Client: The target is a DUF1844 domain-containing protein from an Armatimonadota bacterium: MANEQQARPADVNEILMEMTQLMATMAWQKMGLQPDMATGQIHKDVQQAKTAVDVAAALAGFLEPQLDDDDRRQLRNMVSDLRINYVQQAGEGR

The starting minibinder is: MRELEIFLEVLLNFLRLYRIILKFYRRNGSDSDPYRREFFFDYQKEQVRVAMKSFLKELRKEIRQ

The two are predicted to dock like this:
């Protein structure tokens, strides 16, 4: 108990959350809706955006059973917003 | 105006997931883990900083009129 200031075993669900957030962030950037982290400029790439959205959605799906109703709804809303925006960005110019 | 709407949508969705992540960390006691704090939270702070700079640039353009 007193050594609780030390590192703890990684929790897979925490890692899933972190990966979901990173992929969602990448999705926004690759959709051209947020500046690229490395350059600070817009670098739209809808092919990479699709990958990031699909991965974020899949990771979120593994987390949903572990969330309470309000958190699950918020996660589903985030995924829905990613998908809606992806369709809009991939369809522009068509 | 459209850039402002996009910025707010992205920020809202970032905060949705960020809040959920913080709840998980508190339940597991991971919010005091130095490795988790430095690796994940420092990255998230920088991402917000870059997005905020872009937002402020857009506000300056609109205030110019």
């Amino acid at each position: 108990m007193a050594n609780e200031q030390q590192a703890r075993p990684a929790d897979v669900n925490e890692i899933l959350m972190e990966m979901t957030q990173l992929m969602a962030t990448m999705a926004w950037q690759k959709m051209g809706l947020q500046p690229d982290m490395a350059t600070g400029q817009i670098h739209k790439d809808v092919q990479q955006a699709k990958t990031a959205v699909d991965v974020a959605a899949a990771l979120a799906g593994f987390l949903e059973p572990q969330l309470d109703d309000d958190d699950r709804r918020q996660l589903r809303n985030m995924v829905s917003d990613l998908r809606i925006n992806y369709v809009q960005q991939a369809g522009e110019g068509r | 105006m459209r850039e402002l709407e996009i910025f707010l949508e992205v920020l809202l969705n970032f905060l949705r997931l960020y809040r959920i992540i913080l709840k998980f960390y508190r339940r597991n006691g991971s919010d005091s883990d130095p490795y988790r704090r430095e690796f994940f939270f420092d990255y998230q702070k920088e991402q917000v900083r870059v997005a905020m700079k872009s937002f402020l640039k857009e506000l300056r353009k609109e205030i110019r009129q």

What is the site like?

Consultant: It is largely helical, mixing nonpolar target residues such as Met17, Trp28 and Met78 with acidic ones such as Glu14, Glu18, Asp68 and Asp71. The binder meets it with two helices and their connecting loop. Every structure and outcome here is computed, not measured.

Client: What does Val10→Asn do in the binder's first helix?

Consultant: It scores below the start. Val10 rests against the target's Trp28 and Gln34, and a polar amide probably suits that aromatic surface less well. The variant has no reliable pose to confirm this.

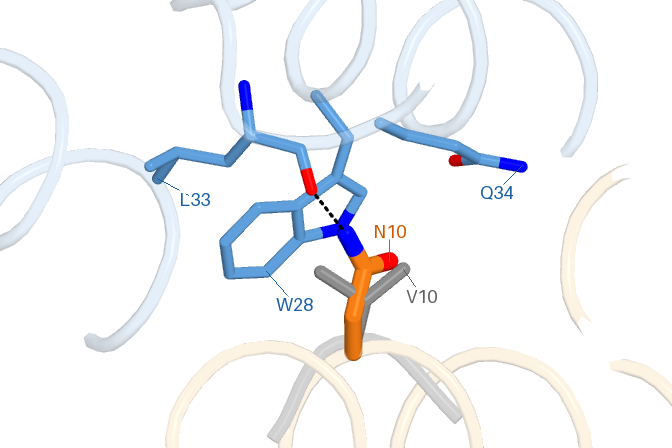
Val10→Asn, with the old side chain gray, the new one orange, and target Trp28, Leu33 and Gln34 blue. Dashes in these pictures mark polar contacts in a single prediction; some don't hold up in repeat predictions, and the text doesn't count them.

Client: And Ile20→Asn, further along?

Consultant: Predicted affinity is far lower. Ile20 lies against the target's Met17 and Asp71. The variant cannot be placed confidently, so lost hydrophobic packing is only a likely cause.

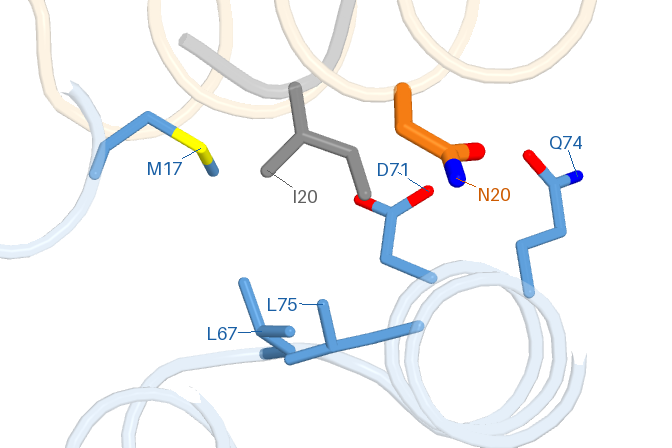
Ile20→Asn with target Met17, Leu67, Asp71 and Leu75.

Client: What about Leu17→Tyr, between those two?

Consultant: It is predicted to impair binding. Leu17 meets the target's Thr20 and Gln21, where a bulky ring may not fit, though the new pose is uncertain.

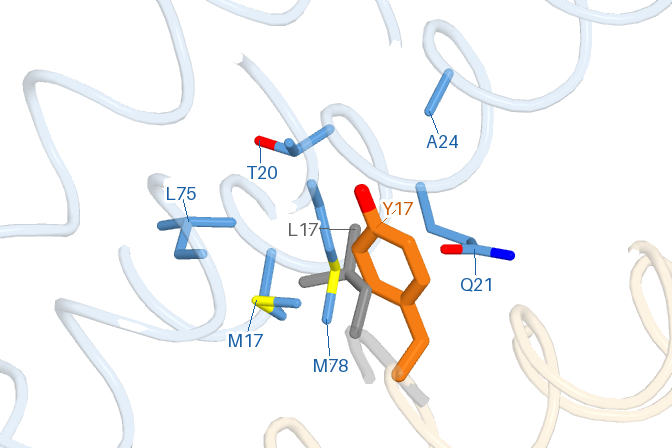
Leu17→Tyr with target Thr20, Gln21 and Met78.

Client: And Gln44→Lys in the second helix?

Consultant: It scores below the start, which remains the working design. Gln44 touches the target's Gln21. A charge may be unwelcome there, but no dependable pose shows where lysine goes.

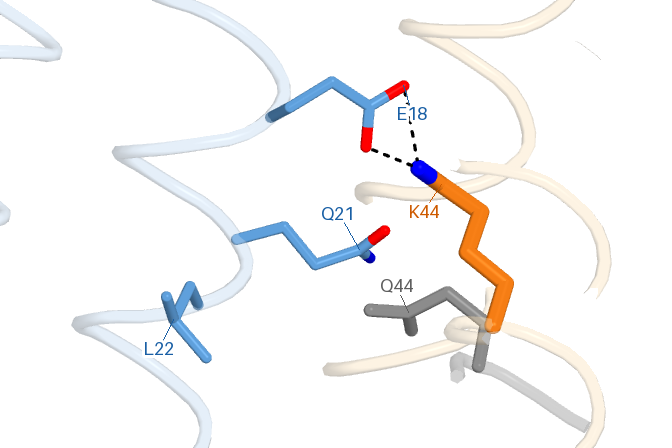
Gln44→Lys with target Glu18, Gln21 and Leu22.

Client: What happens with Gly29→Pro in the loop?

Consultant: Predicted affinity is far higher, and this becomes the working design. Glycine only grazes the target's Arg8 and proline has no stable contact, so direct packing does not explain it. Proline restricts the backbone and may hold the loop in a useful shape. Nearby, the target's Leu67 trades contact with binder Phe24 for Ile20.

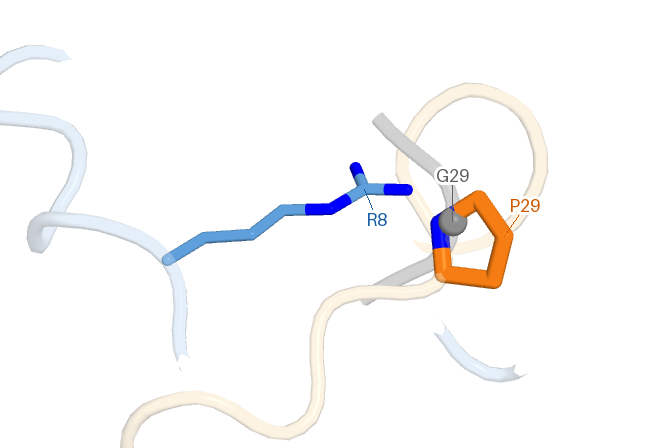
Gly29→Pro with target Arg8.

Client: How does Arg19→His fare in the first helix?

Consultant: It scores level with the working design and is not kept. Arg19 pairs with the target's Asp71 in the starting model, but has no steady partner in the Pro29 design. Histidine just brushes Asp71, so little seems to be lost or gained.

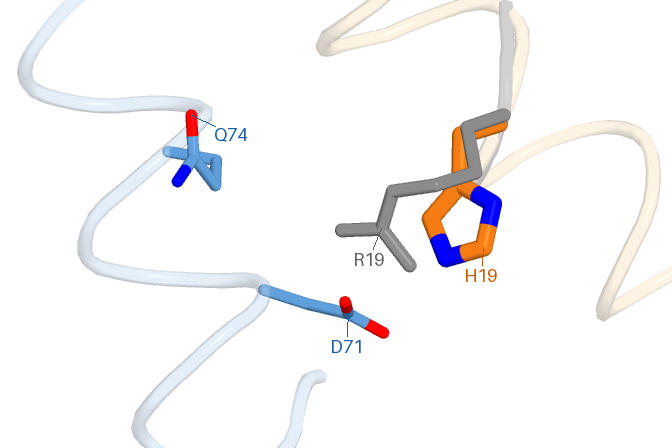
Arg19→His with target Asp71 and Gln74.

Client: And Tyr25→Phe, near that helix's end?

Consultant: It scores far below the working design. Both rings touch the target's Glu14, but phenylalanine lacks the hydroxyl that hydrogen-bonds to its Glu18. That bond probably matters in this design, although binder Phe14 also shifts away from target Gln21.

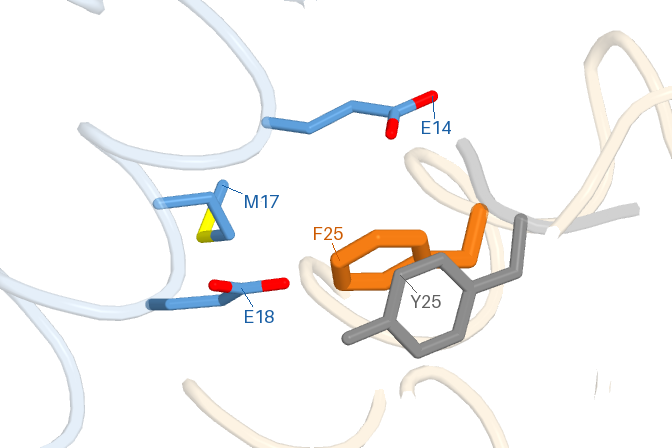
Tyr25→Phe with target Glu14, Met17 and Glu18.

Client: What about Ile21→His + Ala51→Leu, one in each helix?

Consultant: The pair is predicted to impair binding. Ile21 sits against the target's Met17 and Gln21; histidine keeps Met17, reaches Glu18 and hydrogen-bonds to Gln21. Leu51 settles against target Gln34, which alanine hardly reaches. Burying a polar ring may cost more than these contacts return, but neither substitution can be blamed separately.

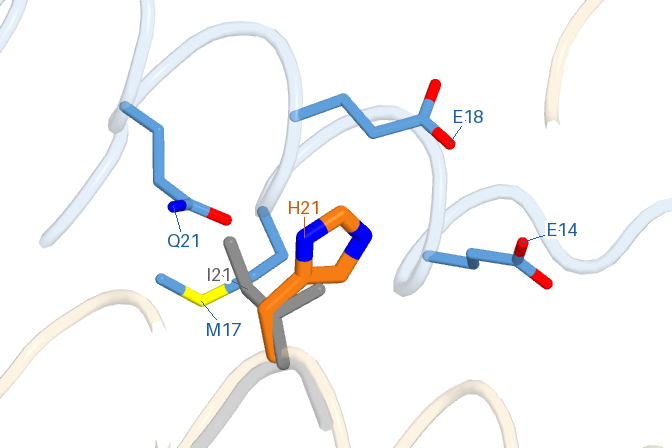
Ile21→His with target Met17, Glu18 and Gln21.

Client: And Val10→Ala + Phe40→Ile?

Consultant: Predicted affinity is much lower. Val10 covers the target's Trp28 and Gln34, while Phe40, in the second helix, spans its Glu18, Gln21 and Leu22. Shrinking both plausibly loosens two patches, though the variant has no trustworthy pose and each substitution's share is unknown.

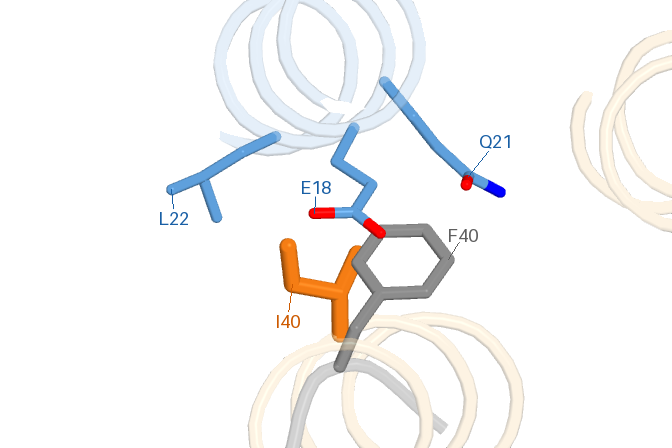
Phe40→Ile with target Glu18, Gln21 and Leu22.

Client: What does Lys23→Arg do in the first helix?

Consultant: It scores above the working design and is carried forward with Pro29. Arginine keeps lysine's salt bridges to the target's Asp68 and Asp71 and adds packing against Asp71. Its broad guanidinium group may fit this acidic pair better. Binder Phe14 also moves from target Gln21 to Thr25, Trp28 and Gln34, but it does so with Tyr25→Phe too, so that shift alone is a poor explanation.

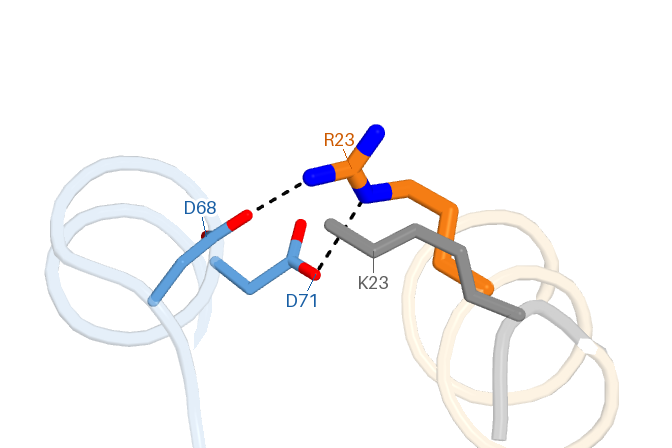
Lys23→Arg with target Asp68 and Asp71.

Client: How about Asp31→Ala + Tyr43→Phe, in the loop and second helix?

Consultant: Together they are predicted to improve binding, and both join the working design. Alanine removes a negative charge near the target's Glu14, which now hydrogen-bonds to binder Ser32. Phe43 keeps tyrosine's contacts with target Leu22, Thr25 and Met37 and adds Gln21. Less repulsion, better nonpolar packing or both could be responsible. Binder Tyr25 loses its bond to target Glu18, so that bond is apparently not always needed.

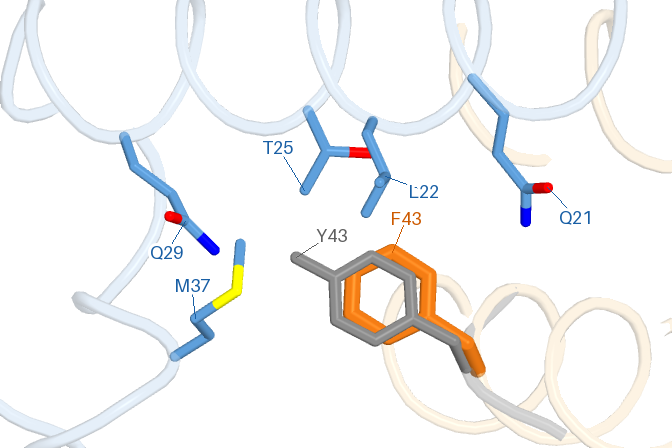
Tyr43→Phe with target Gln21, Leu22, Thr25 and Met37.

Client: And Phe24→Tyr + Arg37→Gln, one in each helix?

Consultant: That variant scores below the working design. Phe24 touches the target's Asn13, Glu14 and Met17, whereas tyrosine retains only Met17. Gln37 gives up arginine's salt bridge to target Glu14. Either loss could matter.

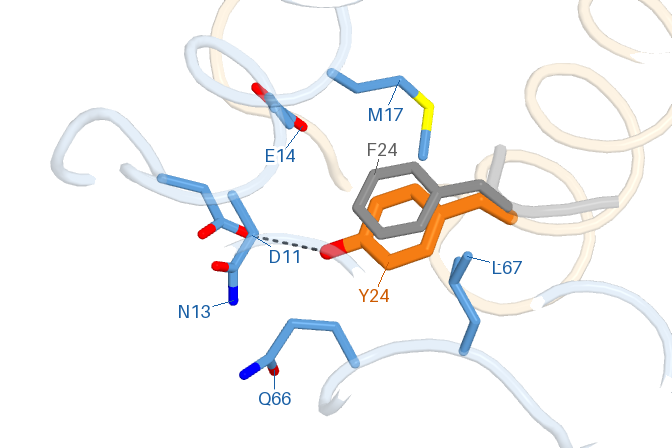
Phe24→Tyr, from the paired variant, with target Asn13, Glu14 and Met17.

Client: What does Phe24→Tyr do alone?

Consultant: Predicted affinity is again lower than the working design's. The ring likewise keeps only target Met17, suggesting that the hydroxyl displaces it. This substitution is enough to do harm, while the effect of Arg37→Gln alone stays unknown.

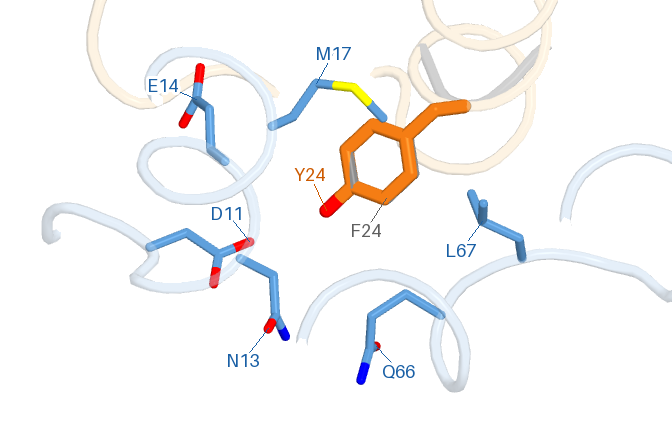
Phe24→Tyr alone with target Asn13, Glu14 and Met17.

Client: And Phe40→Met?

Consultant: Predicted affinity is essentially unchanged, so Phe40 stays. Methionine keeps the contact with target Glu18 and the backbone hydrogen bond to Gln21, while exchanging Leu22 for Met17. A long, flexible nonpolar chain seems able to stand in for the ring.

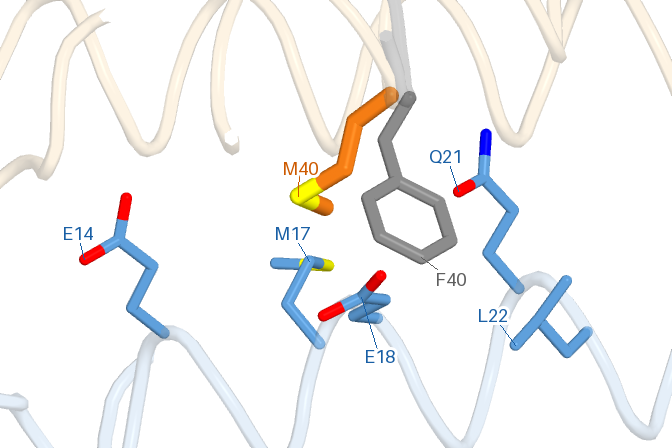
Phe40→Met with target Met17, Glu18, Gln21 and Leu22.

Client: What about Val10→Ile + Leu17→Phe?

Consultant: It scores far below the working design. Ile10 adds target Gln34 to valine's Trp28 and Leu33. Phe17 adds target Met17, Thr20 and Leu75 to leucine's Gln21 and Met78. However, binder Arg16 and Ile21 lose packing, so the extra bulk may push neighbors out of place. That would fit Leu17→Tyr, though the two substitutions here are not separated.

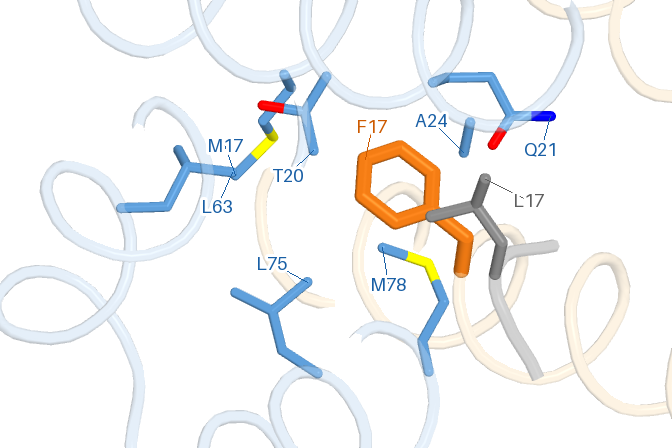
Leu17→Phe with target Met17, Thr20, Gln21, Leu75 and Met78.

Client: And Ser54→Phe in the second helix?

Consultant: It is predicted to impair binding severely. Serine scarcely reaches the target's Pro35, while phenylalanine lies against Pro35 and Ile42. Meanwhile binder Phe14 loses target Trp28, and binder Ser32 loses target Arg8 and a backbone hydrogen bond to Glu14. Accommodating the ring may shift the whole binder.

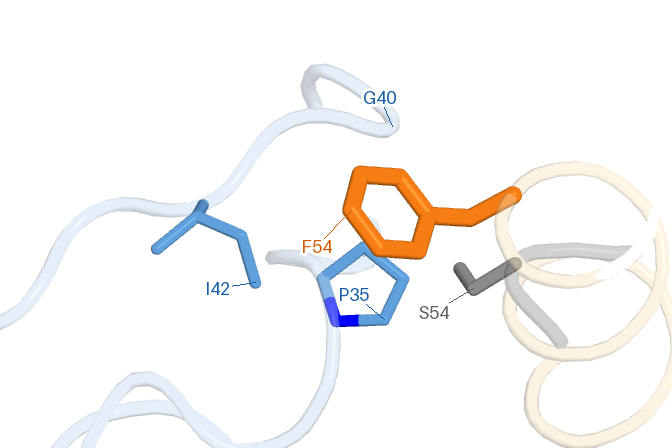
Ser54→Phe, with the old binder laid onto the new pose, beside target Pro35, Gly40 and Ile42.

Client: Which design is best overall?

Consultant: The one with Lys23→Arg + Gly29→Pro + Asp31→Ala + Tyr43→Phe, which scores far above the start and has a confidently predicted interface: MRELEIFLEVLLNFLRLYRIILRFYRRNPSASDPYRREFFFDFQKEQVRVAMKSFLKELRKEIRQ

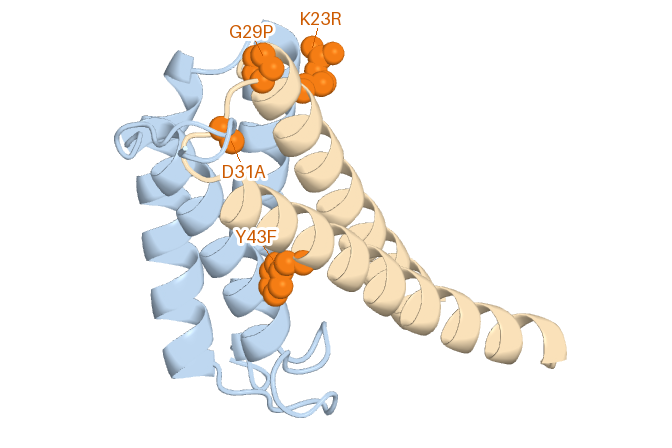
The final complex, with the target pale blue, the binder pale orange and the substituted side chains as orange spheres.

Client: What does this target want from a binder?

Consultant: The predictions favor closely fitted nonpolar side chains along the binder's first helix: Val10 on target Trp28, Leu17 on Met78, Ile20 on Leu67 and Leu75, and Ile21 and Phe24 on Met17. In the second helix, they favor phenylalanine or methionine at 40, and Phe43 is supported in company with Ala31.

For the acidic patches, they favor binder Arg23 facing target Asp68 and Asp71, tyrosine over phenylalanine at 25, and a loop with Pro29 and possibly no negative charge near target Glu14.

They disfavor asparagine at binder positions 10 and 20, tyrosine at 17 and 24, lysine at 44 and phenylalanine at 54. Here a larger side chain can touch more of the target and still lower predicted affinity.